The target is the copper homeostasis periplasmic binding protein CopC from Alphaproteobacteria.

Target sequence: MRRVFVSAAAALLVVAGAANAHPKLVSATPATNATVAKPARVTLRFSEKLMPKFSGADLMMTGMNGMKHAPMKVASAATVAPDGRTLVITPKSPLGAGTYSVAWHVVSADTHRITGNHAFAVK

Starting nanobody, numbered sequentially rather than by an antibody scheme: EVQLVESGGGLVQTGDSLRLSCAASGSISDDDLMAWFRQAPGKQRELVARVESDGDTKYADFAKVRFTISRDTAKQTVYLQMSSLRPEDTAVYYCAVISRRPLYWGQGTQVTVSS

The two are predicted to dock like this:
């Protein structure tokens, strides 16, 4: 059986005006669903400049010891980097081994709002 | 929860002016962004104009000359003054409030511009 998972990400595109583009997530570190050791931060780079006041994220731990659990908020700060396009999520303490999700929302300089989630694991 | 109510739409002739209003019920932050969007039949919703709490504005290219956005913080109300209306301005006009996390939409008000 073949699964078509052509993603709901395309469905997040609310406005396609001829003169205006809306933000898209173009890269992330850690990469989506990657397992990494001791990441100092999560970075999410977007295709458009962001309005920092209206852009942010929450970091959640979603599992540990190989077991999923209800999302638990992890103390962190989210800021837009000086390039105006990268959302940087910095945990207040080093991340323990487990699975994580970043729930993000961004507003572009052209007032287009999109949301998403970004998952990764720490070993 | 915030509710937004648009008014001022209607049927007008090419060249006419209209002023749209949108009042927010419930508390919005003084630093929230207020905006007007529009959606013509068969088209995607597009930004018309926005205004930030410090008065900073941005307009879509089609609106820069003919439309003016303003807000009254005390009344929690945003306005769109539309001048020199054309048939291509026919659309449902939606008010939006963008807070730090929530996005609120109004129900929309119809503007129809006849030849």
């Amino acid at each position: 059986m073949r699964r078509v998972f052509v993603s709901a990400a395309a469905a997040l595109l609310v406005v396609a005006g001829a003169a205006n583009a809306h933000p898209k997530l173009v890269s992330a570190t850690p990469a989506t669903n990657a397992t990494v050791a001791k990441p100092a931060r999560v970075t999410l780079r977007f295709s458009e400049k962001l309005m920092p006041k209206f852009s942010g994220a929450d970091l959640m731990m979603t599992g540990m010891n190989g077991m999923k659990h209800a999302p638990m908020k992890v103390a962190s700060a989210a800021t837009v980097a000086p390039d105006g396009r990268t959302l940087v999520i910095t945990p207040k303490s080093p991340l323990g081994a487990g699975t994580y999700s970043v729930a993000w929302h961004v507003v572009s300089a052209d007032t287009h709002r999109i949301t998403g989630n970004h998952a990764f694991a720490v070993k | 929860e915030v509710q937004l109510v648009e008014s001022g739409g209607g049927l007008v002739q090419t060249g006419d002016s209209l002023r749209l209003s949108c009042a927010a019920s419930g508390s919005i932050s003084d630093d929230d962004l207020m905006a007007w969007f529009r959606q013509a039949p068969g088209k995607q919703r597009e930004l018309v104009a926005r205004v930030e709490s410090d008065g900073d504005t941005k307009y879509a290219d089609f609106a820069k000359v003919r439309f003016t956005i303003s807000r009254d913080t005390a009344k929690q109300t945003v306005y769109l003054q539309m001048s020199s209306l054309r048939p291509e301005d026919t659309a449902v006009y939606y008010c939006a409030v963008i807070s730090r996390r929530p996005l609120y939409w109004g129900q929309g008000t119809q503007v129809t511009v006849s030849s």

Every structure and effect on binding described here was computed, not measured.

## Variant 1

The binder substitutions were Leu33 to Gln, Arg50 to Glu and Arg101 to Thr. Leu33 had rested against target Met51, Phe54 and Thr111, Arg50 had hydrogen-bonded to target Ala109 and Thr111, and Arg101 had paired with target Asp58.

This variant was predicted to be a far worse binder than the starting design. No reliable pose emerged, though placing a negative charge near target Asp110 was one plausible problem.

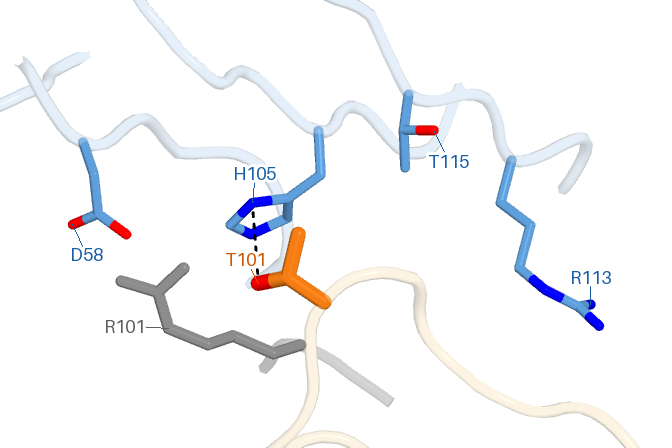
Arg101 to Thr near target Asp58, His105 and Arg113, with the old side chain gray, the new one orange and target residues blue. Here and below, any dashes link polar atoms that lie close in one sampled model; some don't hold up in repeat predictions, and the text doesn't count them.

## Variant 2

Binder Pro102 to Ala changed a CDR3 residue that had no consistent target contact.

The predicted effect on binding was a large improvement, making this the running best. Ala102 only grazed target Arg113, while binder Arg100 gained contact with target Lys53 and binder Arg101 left target His105. Those contacts hardly explained the gain. Removing proline may have let the loop backbone settle more comfortably.

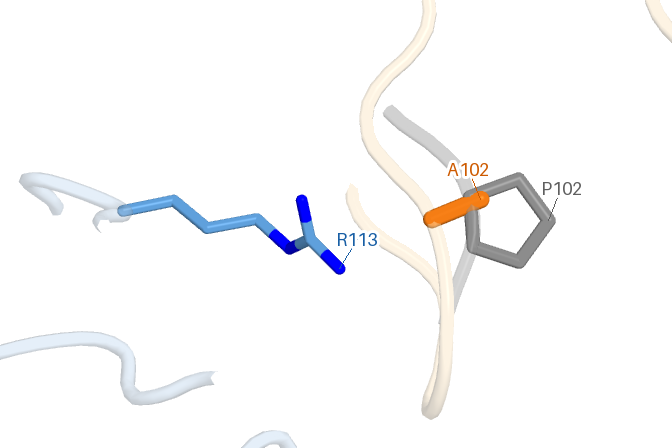
Pro102 to Ala beside target Arg113.

## Variant 3

Next came binder Asp31 to Ser, Leu33 to Ile and Ser99 to Ile. Leu33 had sat against target Met51, Phe54 and Thr111, while the other two had only skimmed the Phe54 area.

This combination greatly worsened predicted binding and gave no dependable pose. Isoleucine branches closer to the backbone than leucine and may have fitted poorly, but its effect was not isolated.

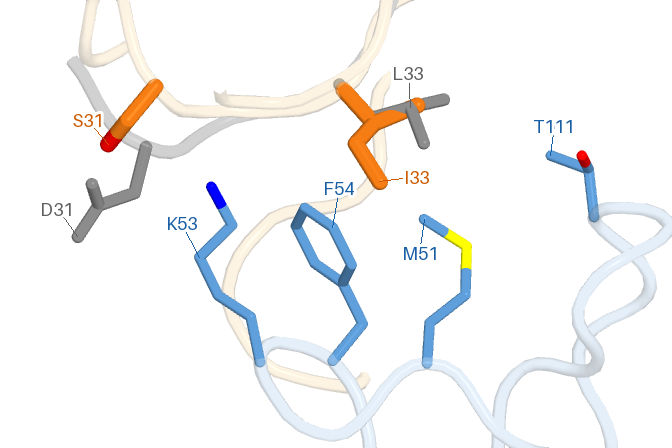
Leu33 to Ile and Asp31 to Ser, overlaid on the earlier pose near target Met51, Lys53, Phe54 and Thr111.

## Variant 4

The binder received Asp31 to Trp, Glu52 to Ile and Arg101 to Lys. Asp31 had brushed target Lys53 and Phe54, Glu52 had touched target Met51, and Arg101 had formed a salt bridge with target Asp58.

In the model, the binder appeared to bind less tightly than the running best. Lys101 kept the bridge, Ile52 met target Phe54, and Trp31 stayed peripheral. The likely cost was indirect, since binder Arg50 lost its hydrogen bonds and its contact with target Met51.

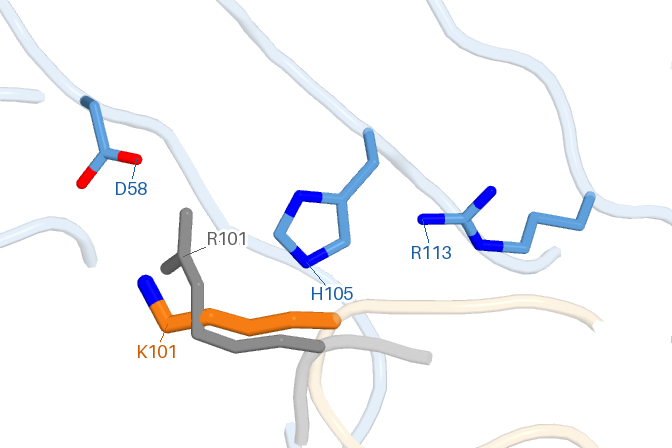
Arg101 to Lys near target Asp58, His105 and Arg113.

## Variant 5

This variant combined binder Ser53 to Glu, Lys58 to Tyr and Arg100 to Tyr. Ser53 had grazed target Lys53, Lys58 had paired with target Asp110, and Arg100 had hydrogen-bonded to target Lys53 and His105.

The modelled interface bound about the same, so the running best stood. Tyr100 lay against target Phe54, Gly56 and His105, but Tyr58 could not keep the salt bridge and Glu53 found no lasting partner. Gains and losses may have cancelled.

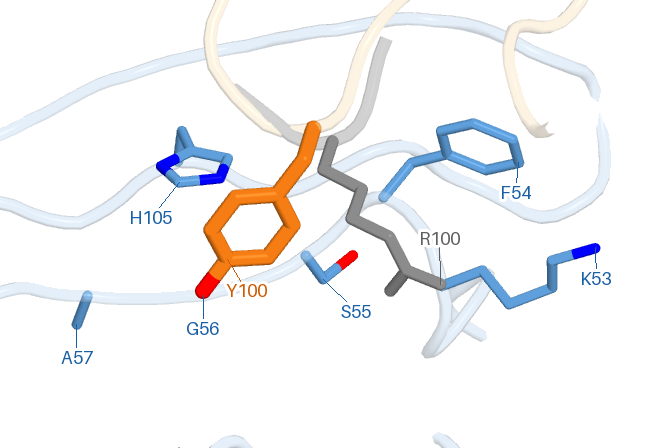
Arg100 to Tyr near target Phe54, Gly56 and His105.

## Variant 6

The binder changes were Arg50 to Ile, Arg100 to Ile and Leu103 to Tyr. Arg50 had bonded to target Ala109 and Thr111, Arg100 to target Lys53 and His105, and Leu103 had leaned on target Arg113.

I'd call this a heavy loser for predicted binding. It could not be placed confidently, perhaps because isoleucine cannot replace either arginine's side-chain hydrogen bonds.

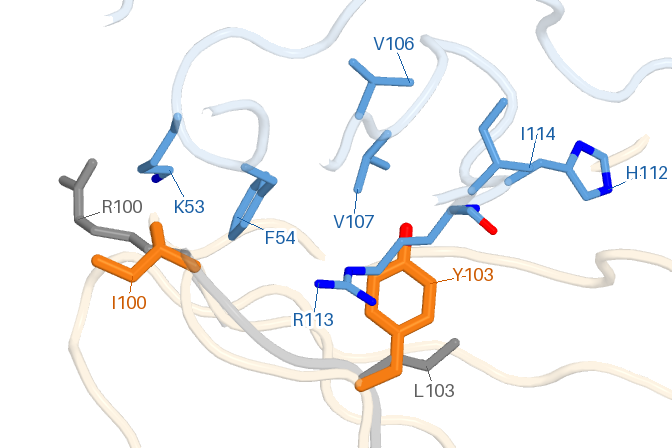
Arg100 to Ile and Leu103 to Tyr, overlaid on the earlier pose near target Lys53, Phe54 and Arg113.

## Variant 7

Binder Ile98 to Leu reshaped a CDR3 side chain that had touched target Phe54.

The variant was a worse predicted binder than the running best. Leu98 also reached target Val107, and polar contacts appeared elsewhere, but binder Leu33 lost target Thr111. The contacts did not clearly explain the decline, and the added ones were no guarantee of a better fit.

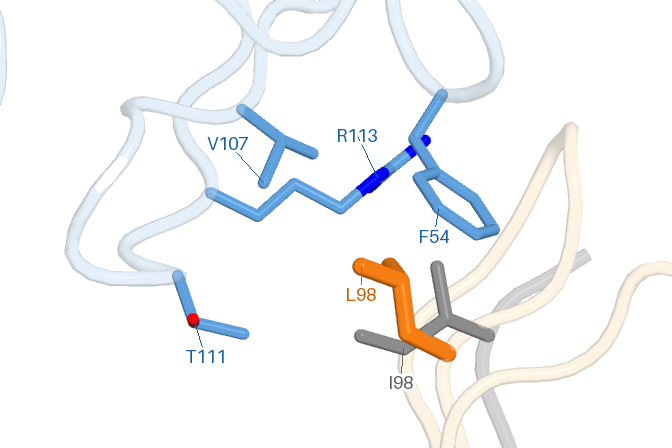
Ile98 to Leu among target Phe54, Val107, Thr111 and Arg113.

## Variant 8

Binder Asp32 to Asn and Ser99 to Thr accompanied Arg100 to Tyr. The first two positions had lightly touched target Phe54, while Arg100 had engaged target Lys53 and His105.

The computed effect was an improvement, and all three were carried forward. Tyr100 covered target Phe54, Gly56 and His105 while keeping the backbone bond to His105, and binder Glu52 gained a salt bridge to target Lys53. Glycine's lack of a side chain probably left room for the ring. Unlike variant 5, this one retained binder Lys58, although other differences could also have mattered.

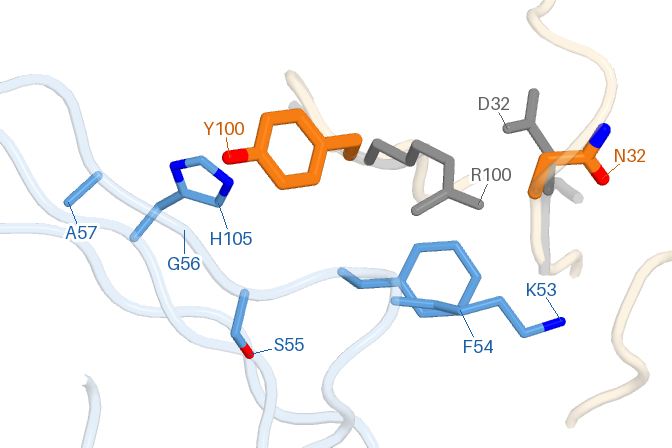
Arg100 to Tyr and Asp32 to Asn near target Lys53, Phe54, Gly56 and His105.

## Variant 9

The binder's CDR3 received Tyr100 to Ile, Ala102 to Gly and Leu103 to Asp. Tyr100 had covered target Phe54, Gly56 and His105, and the others had lain beside target Arg113.

Together these sharply worsened modelled binding. Asp103 formed a salt bridge with target Arg113, but the ring's packing vanished and binder Ile98 lost target Phe54. The new charge pair apparently could not compensate.

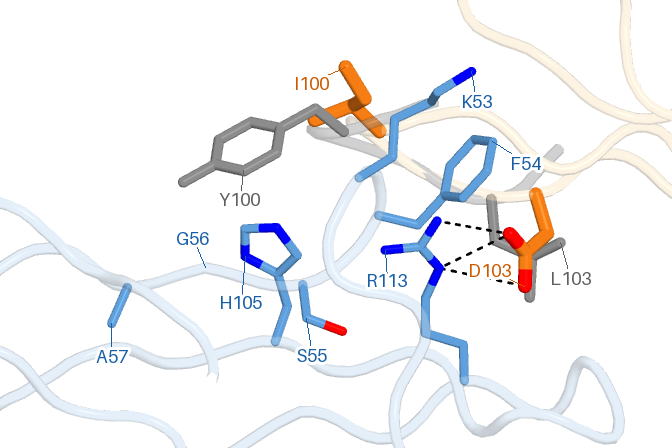
Tyr100 to Ile and Leu103 to Asp near target Phe54, His105 and Arg113.

## Variant 10

The binder substitutions were Ile98 to Val, Arg101 to Tyr and Leu103 to Thr. Ile98 had contacted target Phe54 and Val107, while Arg101's backbone and Leu103's side chain had met target Arg113.

With these, the binder was predicted to bind more tightly and became the running best. Val98 kept the packing, Tyr101 made little contact, and Thr103 and the backbone of binder Thr99 hydrogen-bonded to target Arg113. Binder framework residues Phe37 and Leu47 gained target His112 and Asp110, respectively. This suggested closer seating, though no single substitution could be credited.

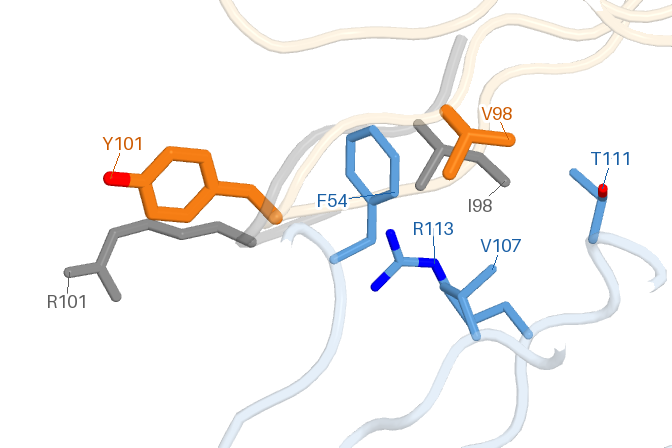
Ile98 to Val and Arg101 to Tyr near target Phe54, Val107 and Arg113.

## Variant 11

Next were binder Val98 to Ile, Tyr100 to Arg and Thr103 to Glu. Val98 and Tyr100 had both packed against target Phe54, and Thr103 had bonded to target Arg113.

The computed interface bound far worse. Ile98 made only glancing contacts, Arg100 traded ring packing for a bond to target Ser55, and Glu103 touched target Arg113 without a salt bridge. Binder Thr99 and Ala102 lost their backbone bonds to that arginine, suggesting that CDR3 had shifted.

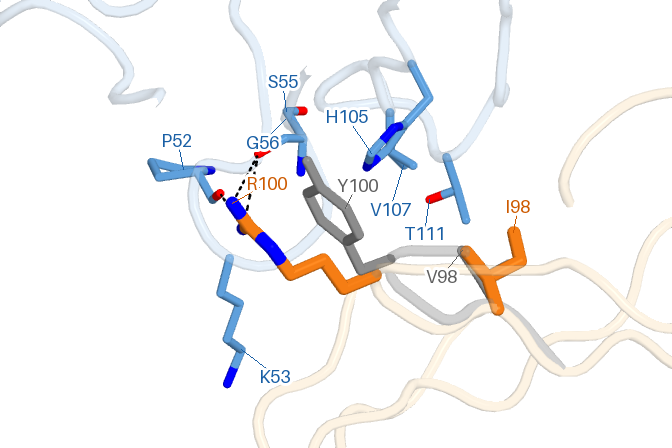
Tyr100 to Arg and Val98 to Ile near target Ser55, His105 and Val107, with the old binder overlaid on the new pose.

## Variant 12

Binder Tyr100 to Ile was tried alone. The tyrosine had covered target Phe54, Gly56 and His105, with backbone bonds to target His105 and Arg113.

I'd call this a big loser for predicted binding. Ile100 kept the backbone bonds and still touched target Phe54 and His105, but no longer reached Gly56. The broad, flat side chain itself therefore seemed important.

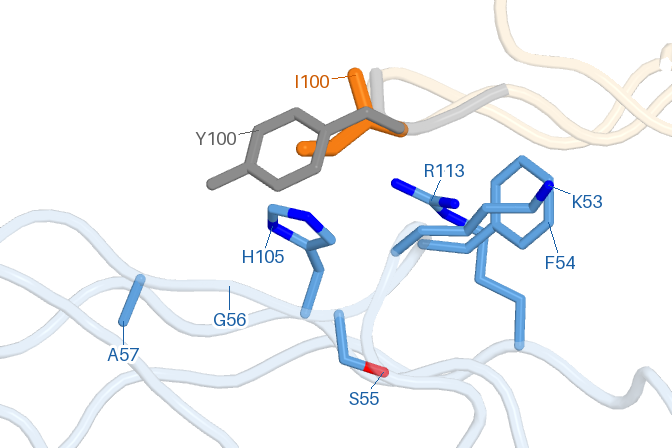
Tyr100 to Ile near target Phe54, Gly56, His105 and Arg113.

## Variant 13

The binder received Leu33 to Phe, Arg50 to Asn and Tyr101 to Arg. Leu33 and Arg50 had both engaged target Met51 and Thr111, while Tyr101 had skimmed target Arg113.

This was a far worse predicted binder than the running best, with no trustworthy pose. Phenylalanine may have crowded the patch, and asparagine was probably too short to reach arginine's partners.

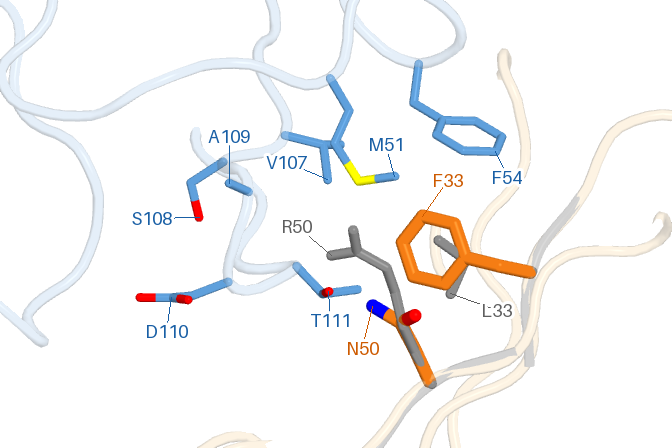
Leu33 to Phe and Arg50 to Asn, overlaid on the earlier pose near target Met51, Phe54, Ala109 and Thr111.

## Variant 14

This variant carried binder Asn32 to Asp, Arg50 to Lys and Tyr100 to Asp. Asn32 had brushed target Phe54, Tyr100 had lain against it, and Arg50 had bonded to target Ala109 and Thr111.

The predicted effect was a large reduction in binding, and the pose was unresolved. Lysine preserves charge but lacks arginine's forked hydrogen-bonding group, although losing the tyrosine might have been enough by itself.

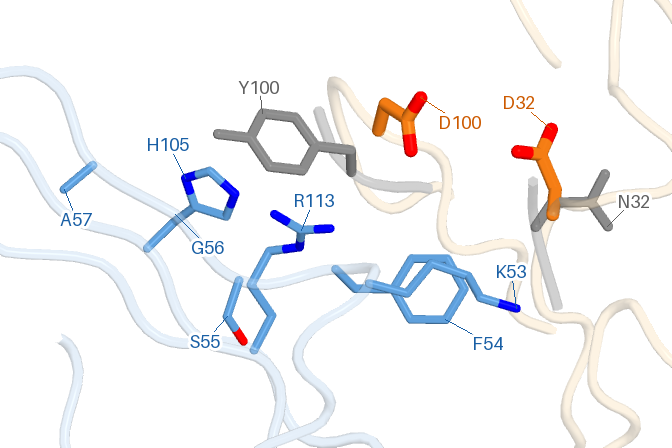
Tyr100 to Asp and Asn32 to Asp, overlaid on the earlier pose near target Phe54, Gly56 and His105.

## Variant 15

The binder changes were Glu52 to Trp, Lys58 to Met and Tyr101 to Ser. Glu52 and Lys58 had formed salt bridges with target Lys53 and Asp110, respectively, while Tyr101 had scarcely met target Arg113.

The set greatly worsened expected binding and left no convincing pose. Removing CDR2's complementary charges was a plausible cause, as was tryptophan's bulk.

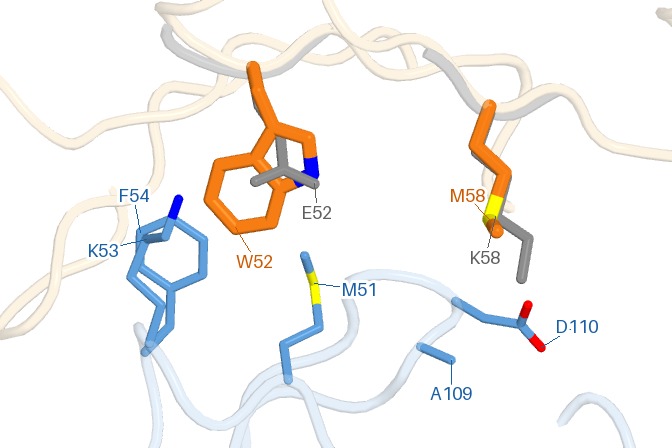
Glu52 to Trp and Lys58 to Met, overlaid on the earlier pose near target Met51, Lys53 and Asp110.

## Variant 16

Binder Arg50 to Tyr came with Val98 to Ala and Tyr100 to His. Arg50 had held target Ala109 and Thr111, Val98 had touched target Phe54 and Val107, and Tyr100 had covered the patch around target Gly56.

The binder was predicted to bind far less tightly. Without a credible pose, lost hydrogen bonds could not be separated from reduced packing as explanations.

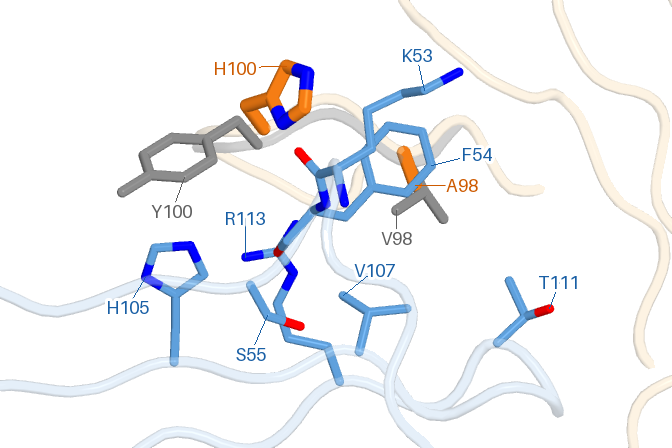
Tyr100 to His and Val98 to Ala, overlaid on the earlier pose near target Phe54, His105 and Val107.

## Variant 17

The binder received Asp31 to Glu, Asp54 to Glu and Tyr101 to Ser. Asp31 had touched target Lys53, Asp54 had lacked a stable partner, and Tyr101 had grazed target Arg113.

The modelled interface bound about as well as before, so the running best stayed. Both longer acids formed salt bridges with target Lys53, and Ser101 remained marginal. That lysine already paired with binder Glu52, so further partners perhaps added little.

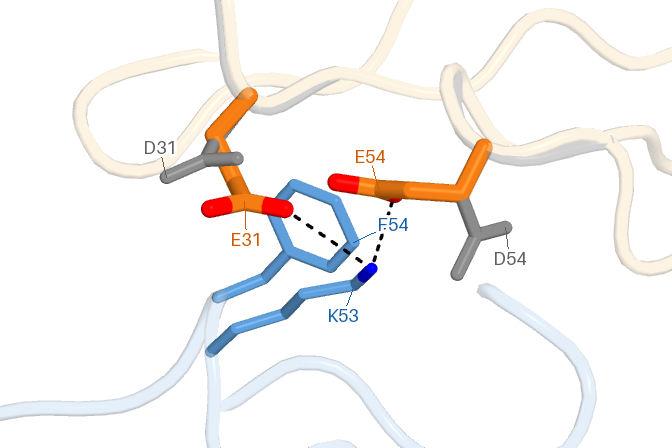
Asp31 to Glu and Asp54 to Glu near target Lys53 and Phe54, with the old binder overlaid on the new pose.

## Variant 18

Binder Arg50 to Val was tried alone. The arginine had rested on target Met51 and hydrogen-bonded to target Thr111 and the backbone of target Ala109.

I'd call it a major loser for computed binding. Val50 only just reached target Thr111. Binder Phe37 also lost target Thr111 and His112, and binder Lys58 lost its bridge to target Asp110. Arginine thus seemed to hold this target loop where other binder residues could reach it.

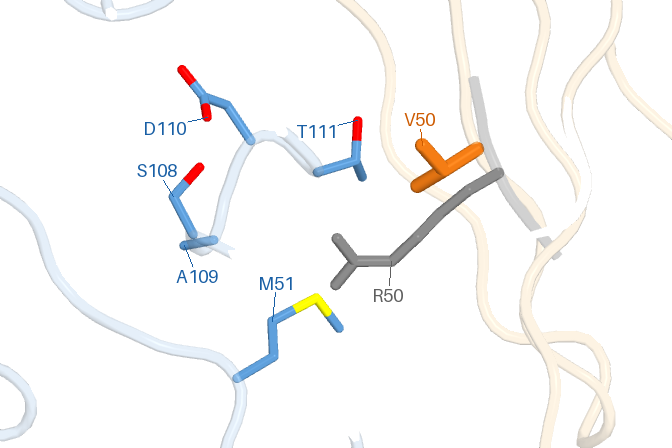
Arg50 to Val near target Met51, Ala109, Asp110 and Thr111.

## Variant 19

The binder substitutions were Tyr100 to Asp, Tyr101 to Phe and Ala102 to Leu. Tyr100 had covered target Phe54, Gly56 and His105. Tyr101 had brushed target Arg113, to which Ala102's backbone had bonded.

This variant was predicted to be a far worse binder than the running best. Asp100 added a hydrogen bond to target His105 but lost the packing, while Phe101 gained a backbone bond to target Arg113 as Leu102 lost one. The missing ring was a likely contributor, consistent with variant 12.

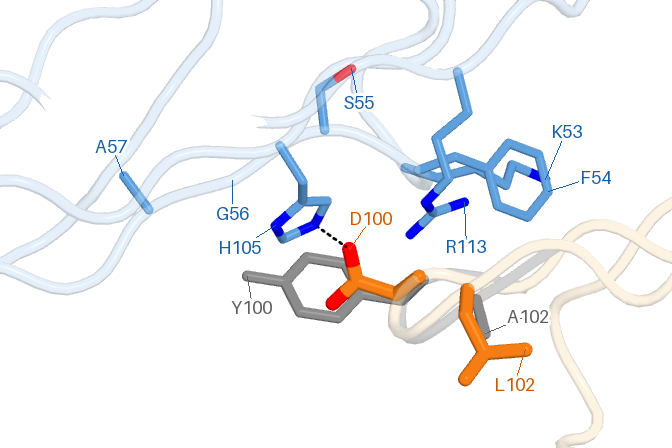
Tyr100 to Asp and Ala102 to Leu near target Phe54, Gly56, His105 and Arg113.

## The overall best and what the predictions favor

Variant 10 was the overall best, with far better predicted binding than the start and a confidently modelled interface. It carried Asp32 to Asn, Ile98 to Val, Ser99 to Thr, Arg100 to Tyr, Arg101 to Tyr, Pro102 to Ala and Leu103 to Thr.

Final sequence: EVQLVESGGGLVQTGDSLRLSCAASGSISDDNLMAWFRQAPGKQRELVARVESDGDTKYADFAKVRFTISRDTAKQTVYLQMSSLRPEDTAVYYCAVVTYYATYWGQGTQVTVSS

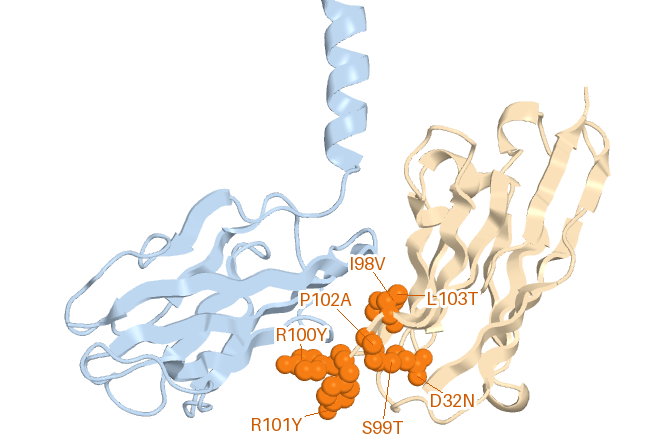
The final complex, with the target pale blue, the binder pale orange and side chains that differ from the start as orange spheres.

The predictions most clearly favor three binder residues, each tested by a single substitution. Arg50 supplies long-reaching hydrogen bonds to the target loop around Ala109 and Thr111. Tyr100 lays a flat ring across target Phe54, Gly56 and His105. Alanine is preferred over proline at 102, where the final backbone bonds to target Arg113.

With less direct support, they favor modest hydrophobic side chains at binder Leu33 and Val98 around target Phe54, and a small polar Thr103 beside target Arg113. Binder Glu52 and Lys58 complement target Lys53 and Asp110. Binder Phe37 and Leu47 pack around target Thr111 but were never varied, while binder position 101 appears fairly tolerant.

The predictions argue against replacing binder Arg50 or Tyr100, putting leucine at 98, or giving up packing for a new salt bridge. They show no clear benefit from more acidic contacts with target Lys53.